Scientist: Here are the two chains, each numbered sequentially from its first residue. The target is phosphoglucosamine mutase from a Synergistota bacterium, possibly just one domain of it.
Target: MLLCDSRGRTLDGDIMLWVIGRWFAKRGVLGAGVTATVMSNMVLEDLLAEDGIKVFRCPVGDRYVLDTMRREGARIGGEQSGHIIALEYANTGDGLCAGILFLKAVAELGEDISTLADRFERYPQVLRNMRVDDKDRIMTSPLVGAAAEEAERLLKGRGRMLLRPSGTEPLIRIFAESRDAGLMNQAADIMEAAIKKAVENHG
The binder is a nanobody of 113 residues.
Starting nanobody: DVQLQASGGGSVQAGGSLRLSCVASQNLLRFVSIGWYRQVPGSQRERVALIDGGKTIYAGSVEGRFTISRDNAKNSIYLQMNNLKPEDSAVYYCRALSFDDYWGQGTQVTVSS

The two are predicted to dock like this:
Amino acid sequence: MLLCDSRGRTLDGDIMLWVIGRWFAKRGVLGAGVTATVMSNMVLEDLLAEDGIKVFRCPVGDRYVLDTMRREGARIGGEQSGHIIALEYANTGDGLCAGILFLKAVAELGEDISTLADRFERYPQVLRNMRVDDKDRIMTSPLVGAAAEEAERLLKGRGRMLLRPSGTEPLIRIFAESRDAGLMNQAADIMEAAIKKAVENHG
Amino acid sequence: DVQLQASGGGSVQAGGSLRLSCVASQNLLRFVSIGWYRQVPGSQRERVALIDGGKTIYAGSVEGRFTISRDNAKNSIYLQMNNLKPEDSAVYYCRALSFDDYWGQGTQVTVSS
Repeated sequence: MLLCDSRGRTLDGDIMLWVIGRWFAKRGVLGAGVTATVMSNMVLEDLLAEDGIKVFRCPVGDRYVLDTMRREGARIGGEQSGHIIALEYANTGDGLCAGILFLKAVAELGEDISTLADRFERYPQVLRNMRVDDKDRIMTSPLVGAAAEEAERLLKGRGRMLLRPSGTEPLIRIFAESRDAGLMNQAADIMEAAIKKAVENHG
Repeated sequence: DVQLQASGGGSVQAGGSLRLSCVASQNLLRFVSIGWYRQVPGSQRERVALIDGGKTIYAGSVEGRFTISRDNAKNSIYLQMNNLKPEDSAVYYCRALSFDDYWGQGTQVTVSS
């Protein structure tokens, strides 16, 4: 279940984790921090850090969220999609339960949903699909490796980049995320050019 | 299809050093985060050192003594462990997180007093 603010903006699982997590921290029941998947926006981690709250990332899926919560000692976790697990209240990712917890957290924190949505300024993201002839050859290419080093130096920890080979298609996805959209796009351009060149090389 | 091959474990006297290596079968940009966990029998795996989004994170018990690093050209991460103590004895696992979760087989570190 996803909620909307008074201006019709969708409130996804990332903002729910931010607000419920802060509410749990205020009540002394947070545990070690918040669990989120690899897909959660970097702003979640940055905003939670303002309250001293750690984020533990995991693969996408309820099983991985719960496993990571157990391993790290986190009492709340979830996915950007709105599937939230809160161990104090329920052992399931019930979307209705998550929405009720979010509204209760907003009320008990004395905060306004539209103000929270304004503060949750998601970092720009880009996803580029690259058709390739051989996913494994590209993912082991020294040329792609050198470009990866260059792209990470460019971002200097102000963003992240991922290469995601498709399980079933001849496709590698370039994912980049940064507060600075210019750096994000430049890093993605570096990787795209390297993958194109690696496809053209027959080694 | 992704494999993590950990090595470098062994026995050492307290105060000694070891360097753990983990070689991935693919480019390290496939992973959101990559690092080292350790496990003593009967306990949960605990985080030792992690590289996540260009940041390094250490457990308090190892900070100042352990250094994590990576070499993208070799698809490898390393854990330099200095001033080892008996309580550092554990099986050390490398872990790479992407849209999937990958664990190495582990390498035993034994520190004798």
Where on the target does it sit?

Colleague: On a surface built from helices, strands and loops. CDR1 of the binder lies along target helix residues such as Ala148 and Glu152 and reaches strand residues Met161 to Leu163. CDR3 covers target residues Val38, Arg57, Cys58, Pro59 and Arg164. The patch mixes greasy side chains with charged ones, both acidic and basic. Every structure and every binding outcome we discuss is computed; nothing here has been measured.

Scientist: The first step pairs two mutations, Leu29Phe in CDR1 and Gly53Trp in CDR2. How does it fare?

Colleague: It scores level with the parent sequence, which therefore stays. Leu29 rests against target residues Ala148, Glu152, Met161, Leu163 and Met191, and its backbone hydrogen-bonds with that of Leu163. Phe29 keeps Ala148 and Leu163, adds Val144 and Gly145, and loses the rest. Gly53 has only slight contact with the target, while Trp53 lies against Arg160. Gains and losses may cancel, but the pair can't be separated.

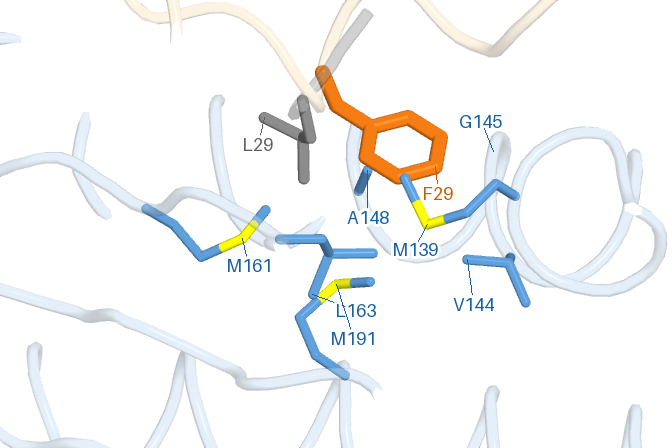
The close-up shows Leu29Phe with target residues including Ala148, Met161 and Leu163 in blue, the old side chain in gray and the new one in orange. In every panel, a dashed line is a polar contact in that particular model; the text follows the consensus of the predictions, so the two can differ.

Scientist: Next is Val32Trp, also in CDR1. Does a much larger side chain help?

Colleague: There is no real change in predicted binding, so the parent sequence stays. Val32 sits against the target's Val38 and Leu162. Trp32 swaps these for Met42, Arg57 and Arg160. Meanwhile Gln26 loses its hydrogen bond to Asp136, and Leu29 its packing against Leu163. The new aromatic surface probably only makes up for those losses.

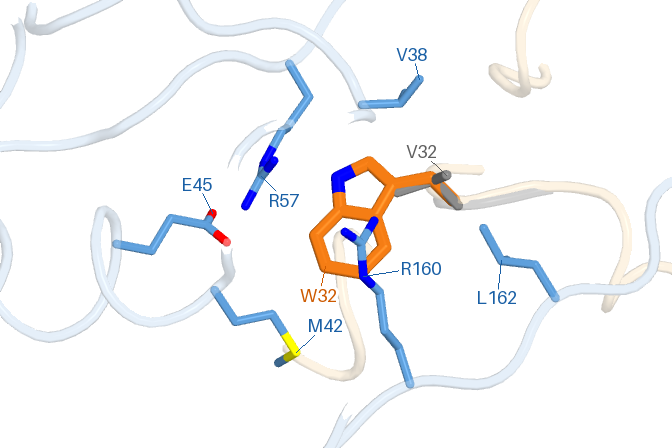
Val32Trp is shown with target residues including Val38, Met42, Arg57, Arg160 and Leu162.

Scientist: In CDR3, Arg95Asp reverses a charge. What happens?

Colleague: It scores far below the parent sequence, which is kept. Arg95 lies near the target's Arg71, two positive charges close together, so an acid might look like an improvement. Yet the model gives no reliable placement for the Asp95 variant. The contacts don't explain why the arginine matters.

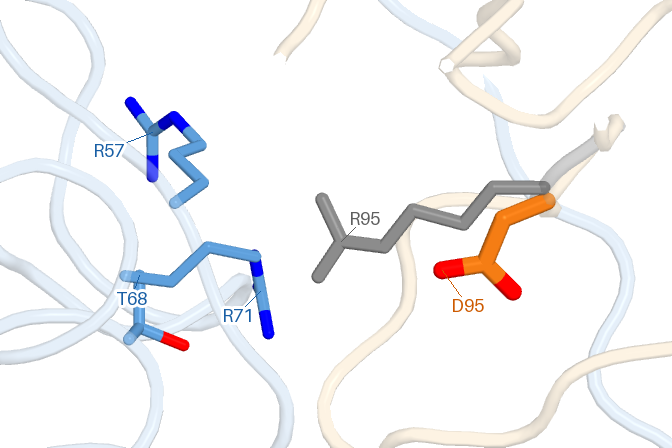
Arg95Asp is laid onto the earlier design's pose, with the target's Arg57, Thr68 and Arg71.

Scientist: Then Asp101Glu, at the far end of CDR3. Same charge, longer side chain?

Colleague: It comes out even with the parent sequence and is not carried forward. Asp101 rests on the target's Pro59; Glu101 instead forms a salt bridge with Arg71. The new charge pairing may simply offset the lost packing.

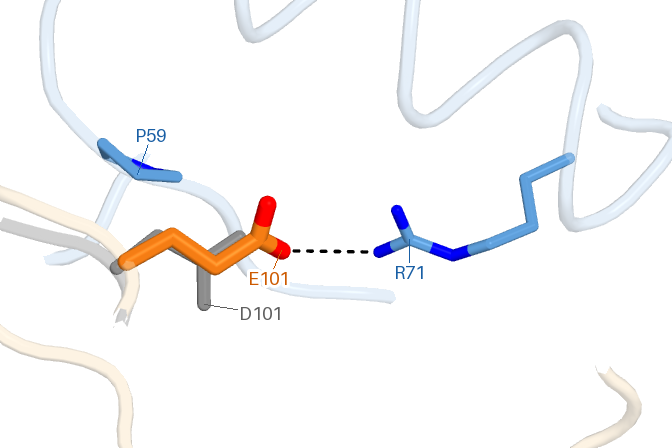
Asp101Glu is drawn with the target's Pro59 and Arg71.

Scientist: Back to position 95, with Arg95Ser. Is a small, neutral residue any better there?

Colleague: No, it is predicted to bind more weakly, so the parent sequence holds. Ser95 takes away the like charge near the target's Arg71 but makes no lasting contact of its own. Elsewhere, Asn72 gains a hydrogen bond to Glu152 while Leu29 stops packing against that residue. Removing the apparent repulsion doesn't help, and the contacts again don't say why.

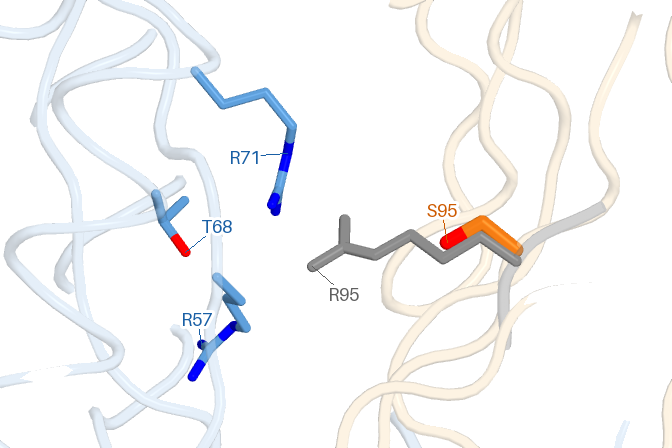
This view shows Arg95Ser beside the target's Arg57, Thr68 and Arg71.

Scientist: The following step joins Leu29Tyr in CDR1 with Arg95Asn in CDR3. What do the predictions say?

Colleague: The double mutant scores below the parent sequence, which remains. Tyr29 holds on to the target's Ala148 and Glu152 and adds Glu149, but gives up Met161, Leu163, Met191 and the backbone pairing. Asn95 finds no stable partner. The lost greasy contacts may contribute, though the step can't divide the blame.

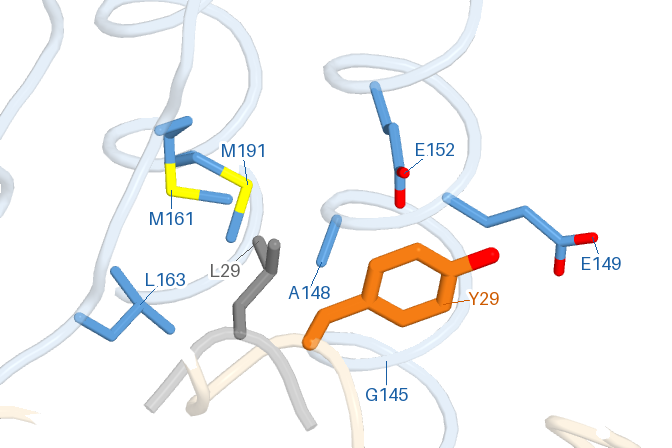
Leu29Tyr appears with target residues including Ala148, Glu149, Glu152, Met161 and Leu163.

Scientist: Another pair: Lys55Tyr in CDR2 and Ser98Tyr in CDR3. Do two tyrosines find partners?

Colleague: They do, yet the step is predicted to bind more weakly, and the parent sequence stays. Lys55 and Ser98 both touch the target only lightly. Tyr55 packs against Glu45 and hydrogen-bonds to Asp46, and Tyr98 hydrogen-bonds to the backbone of Pro165. In exchange, Gln26 loses Asp136 and Met139, and Arg30 loses Pro165. Those CDR1 losses may outweigh the gains; neither tyrosine can be singled out.

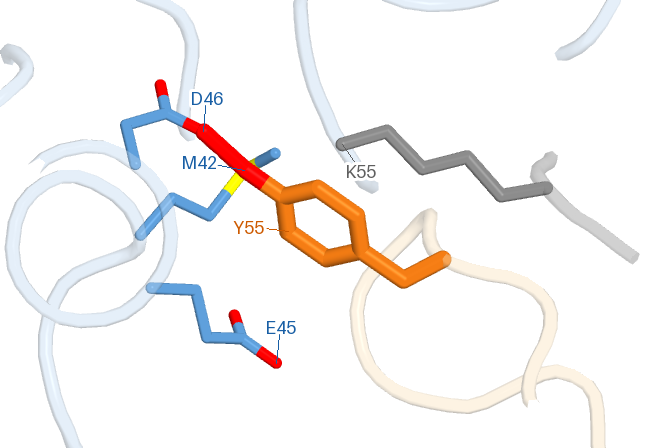
Lys55Tyr is shown with the target's Met42, Glu45 and Asp46.

Scientist: Now Leu97Ile in CDR3, a change of shape more than of chemistry. Does it matter?

Colleague: Yes, it scores above the parent sequence and becomes the new one. Leu97 touches the target's Val38, Arg57, Cys58 and Pro59; Ile97 keeps only Cys58 and Pro59. Tyr37 also loses its hydrogen bond to Glu72. Fewer contacts with a better score is a result the contact list can't explain.

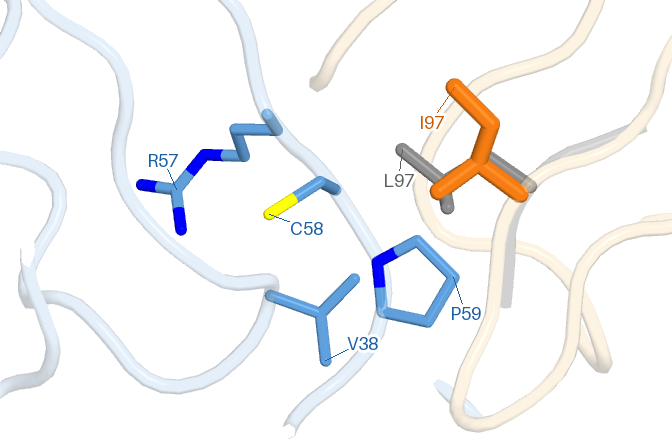
Leu97Ile is pictured with the target's Val38, Arg57, Cys58 and Pro59.

Scientist: From that parent, Phe31Met and Ser33Pro arrive together in CDR1. What is the outcome?

Colleague: The pair is predicted to bind more tightly, and both mutations are carried forward. Phe31 only grazes the target's Leu162, whereas Met31 packs against Glu152, Leu155, Arg160 and Met161. Ser33 has no lasting contact, and Pro33 just brushes Arg57. The whole pose shifts: Asn27 and Leu28 gain contacts, while Leu29 loses Ala148, Met161 and its backbone bond with Leu163. Met31's new greasy contacts plausibly help, but this step alone can't credit either mutation.

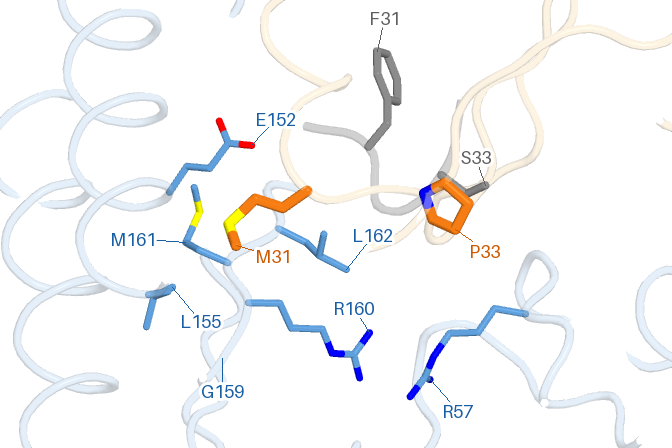
Phe31Met and Ser33Pro are shown with the old binder laid onto the new pose, near target residues including Arg57, Glu152, Leu155 and Met161.

Scientist: Asp100Asn in CDR3 removes a charge and little else. How much does that cost?

Colleague: A great deal: it scores far below the parent sequence, which stays. Asp100 forms a salt bridge with the target's Arg164. Asn100 is similar in size but neutral, and it merely skims Pro59. Leu28 also lets go of Pro165. Losing the charge pairing is the likely reason.

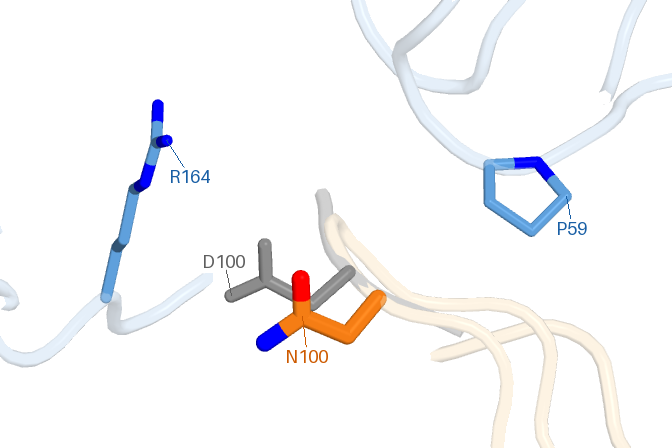
Asp100Asn is drawn with the target's Pro59 and Arg164.

Scientist: Leu28Ile in CDR1 and Phe99Asp in CDR3 come next, as one step. What follows?

Colleague: It is predicted to bind more weakly, so the parent sequence is unchanged. Leu28 packs against the target's Met139, Leu163 and Pro165; Ile28 keeps no stable contact. Phe99 lies among Val38, Met39, Leu162, Arg164 and Phe175, with a backbone bond to Val60, while Asp99 makes only light contact with Pro59, Tyr64 and Pro165. The pose moves too. Putting an acid in place of a greasy ring probably hurts, but here the two mutations are entangled.

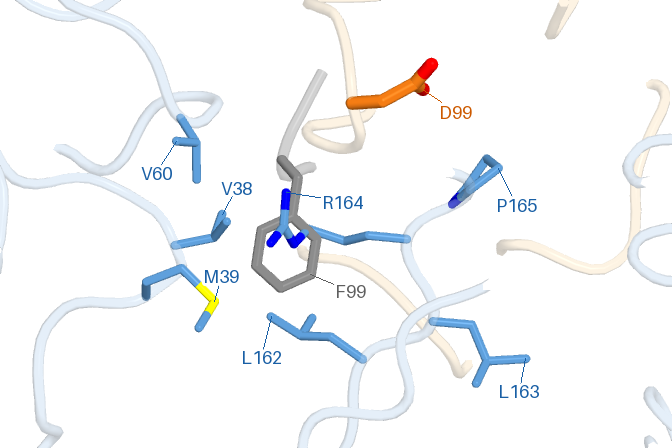
Phe99Asp is shown with target residues including Val38, Met39, Val60, Leu162 and Arg164.

Scientist: Met31Gln tests one of the newer CDR1 residues. Can a polar side chain do the same job?

Colleague: Not by these predictions: it scores below the parent sequence, which is kept. Gln31 still packs against the target's Glu152 and Arg160 and gains a hydrogen bond to the backbone of Met161. It loses its packing against Leu155 and Met161, and a polar side chain probably suits those greasy neighbors less well.

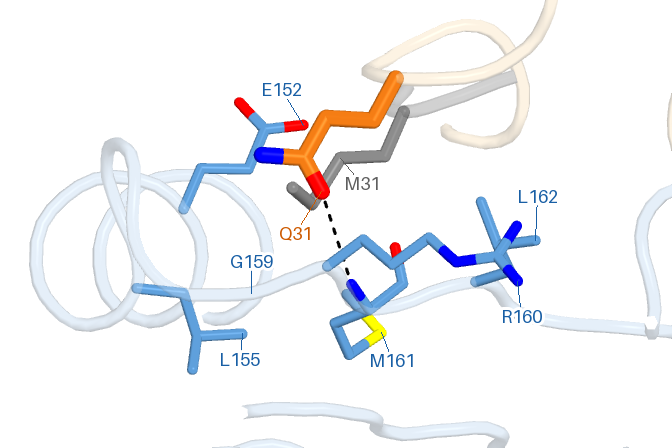
Met31Gln appears with target residues including Glu152, Leu155, Arg160 and Met161.

Scientist: Asp100Ser returns to the CDR3 acid. Does a smaller neutral residue fare differently from asparagine?

Colleague: No, it too lands far below the parent sequence, and nothing is carried forward. The salt bridge with the target's Arg164 disappears, leaving Ser100 in faint contact with Pro59. Arg30 also loses Ala148 and its salt bridge with Glu152, and Leu28 loses Pro165. As with asparagine, the missing negative charge is the likeliest cause.

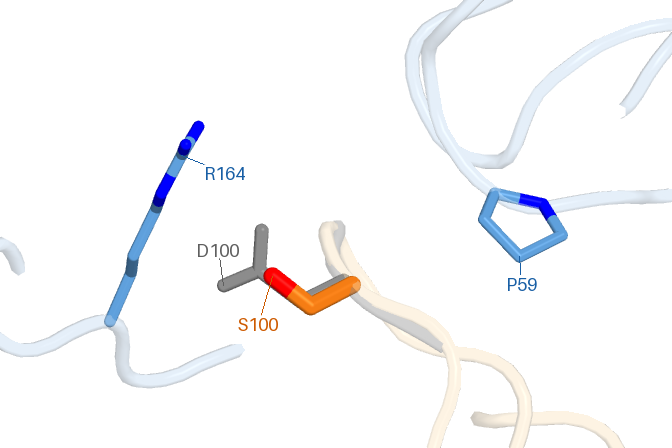
Asp100Ser is pictured with the target's Pro59 and Arg164.

Scientist: Gly53Leu puts a greasy side chain into CDR2. Does it find anything to hold?

Colleague: Barely, yet it scores above the parent sequence and replaces it. Gly53 has no stable contact, and Leu53 just grazes the target's Met42. Two greasy side chains near each other are compatible, but so slight a touch doesn't account for the gain.

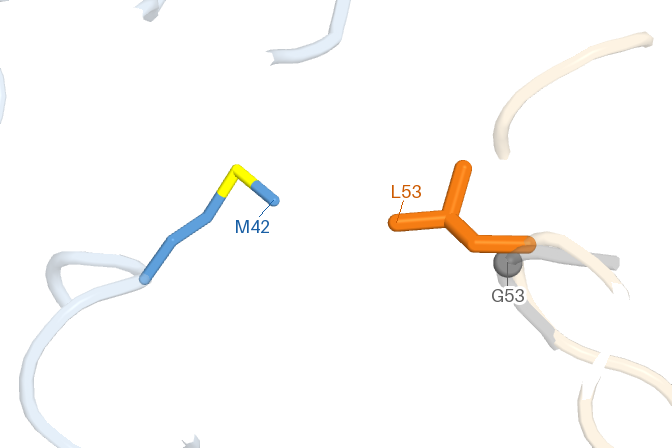
Gly53Leu is shown with the target's Met42.

Scientist: With Leu53 in place, Met31Phe restores the original CDR1 residue. Does the ring do better now?

Colleague: It is predicted to bind more weakly, so Met31 stays in the parent sequence. Phe31 keeps the target's Glu152, Arg160 and Met161 and adds Ala151 and Leu155. The one recorded loss is Phe99's contact with Val38. More local contacts but a lower score: the contacts don't settle it, though methionine is favored over phenylalanine in this setting.

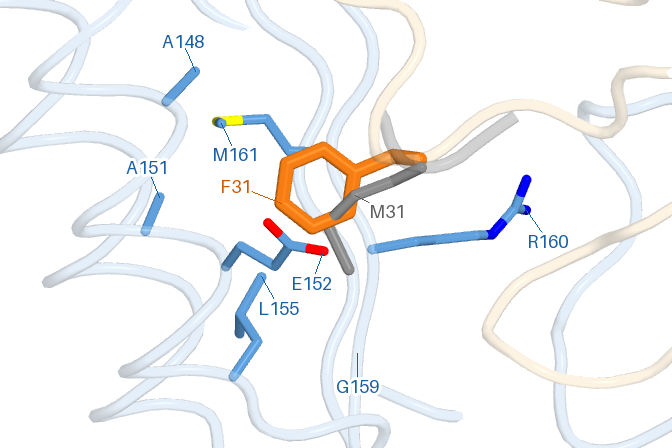
Met31Phe is drawn with target residues including Ala151, Glu152, Leu155, Arg160 and Met161.

Scientist: Leu53Ile and Phe99Ile are tried together, in CDR2 and CDR3. Are two isoleucines tolerated?

Colleague: They are not; the step scores far below the parent sequence, which stands. Ile53 packs against the target's Arg160, and Lys55 gains a salt bridge with Glu45. Ile99 keeps Met39, Val60 and Arg164 but loses Val38, Leu162 and Phe175. The smaller, non-aromatic side chain probably fills that greasy site less well, though Leu53Ile may share the blame.

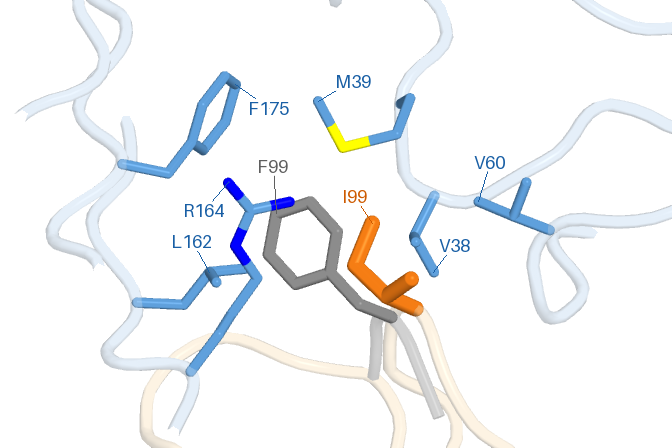
Phe99Ile is shown with the target's Val38, Met39, Val60, Leu162, Arg164 and Phe175.

Scientist: Phe99Asp now comes alone. Does it behave as it did beside Leu28Ile?

Colleague: It falls far below the parent sequence, so Phe99 remains. Asp99 keeps the backbone bond with the target's Val60 and even forms a salt bridge with Arg164. It gives up Val38, Met39, Leu162 and Phe175. One new charge pairing apparently can't repay the loss of that greasy, aromatic packing.

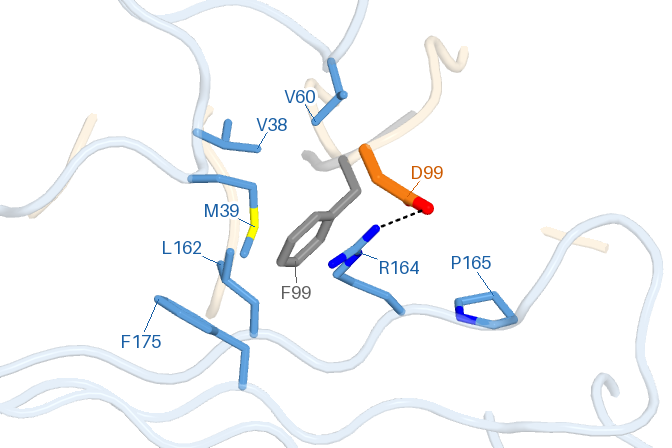
Phe99Asp is pictured with target residues including Val38, Val60, Leu162, Arg164 and Phe175.

Scientist: And Pro33Ala, in CDR1, where the side chain hardly meets the target?

Colleague: It is nevertheless predicted to bind far more weakly, and the parent sequence keeps Pro33. Ala33 loses the faint contact with the target's Arg57, and the pose shifts. Asp1's backbone bond to Asp136 goes, as do Asn27's hydrogen bond to the backbone of Ser141 and its packing on Gly145. Leu29 and Arg30 gain contacts, which evidently don't compensate. Proline's value may lie in how CDR1 is held, more than in direct contact.

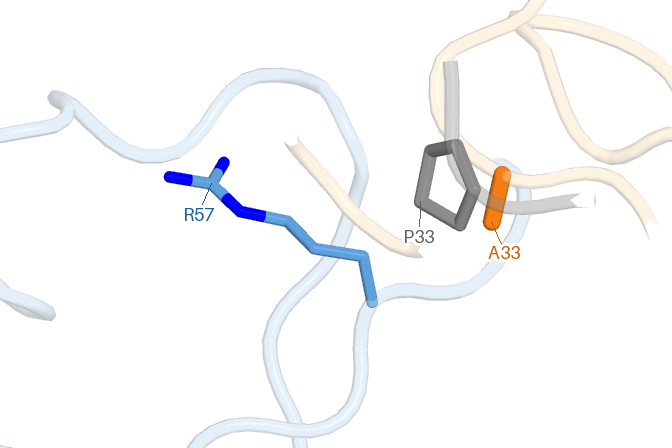
Pro33Ala is shown near the target's Arg57.

Scientist: So which sequence stands at the end?

Colleague: The parent sequence from the Gly53Leu step. It carries Phe31Met, Ser33Pro, Gly53Leu and Leu97Ile, and it scores far above the starting nanobody.
Final nanobody: DVQLQASGGGSVQAGGSLRLSCVASQNLLRMVPIGWYRQVPGSQRERVALIDLGKTIYAGSVEGRFTISRDNAKNSIYLQMNNLKPEDSAVYYCRAISFDDYWGQGTQVTVSS

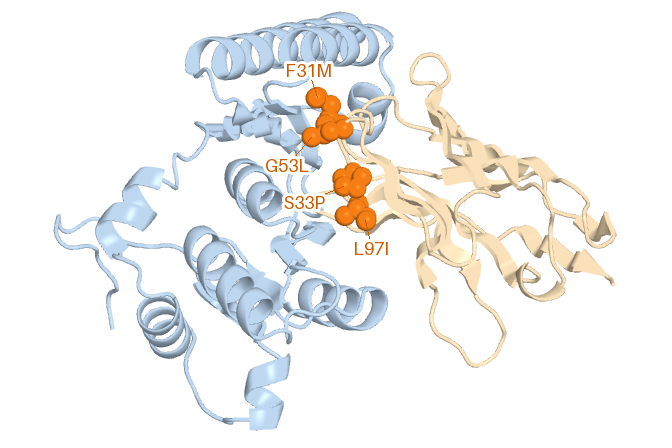
The whole final complex has the target in pale blue, the binder in pale orange, and the side chains that differ from the start as orange spheres.

Scientist: What does this target want from a binder, then?

Colleague: The predictions favor two anchors in CDR3. Position 99 wants a large aromatic side chain among the target's Val38, Leu162 and Phe175: aspartate alone does far worse, and isoleucine does too, though alongside Leu53Ile. Position 100 wants a negative charge facing Arg164, since both neutral replacements fail badly.

Arginine is favored at 95 despite the nearby Arg71. Aspartate and serine each lose there, and asparagine loses in a paired step, so judging by charge alone would mislead. Position 97 prefers isoleucine to leucine, for reasons the contacts don't show.

In CDR1, methionine at 31 outscores both glutamine and phenylalanine beside Leu155 and Met161. Proline at 33 is strongly favored over alanine, even with little contact of its own. In CDR2, leucine at 53 helps where glycine leaves a gap, but the reason is unclear.

Some places look more forgiving: Val32Trp and Asp101Glu change little. The changes to avoid are losing the acid at 100, putting an acid at 99 or 95, and adding contacts at the edge that cost CDR1 its own. A longer contact list doesn't guarantee a better prediction.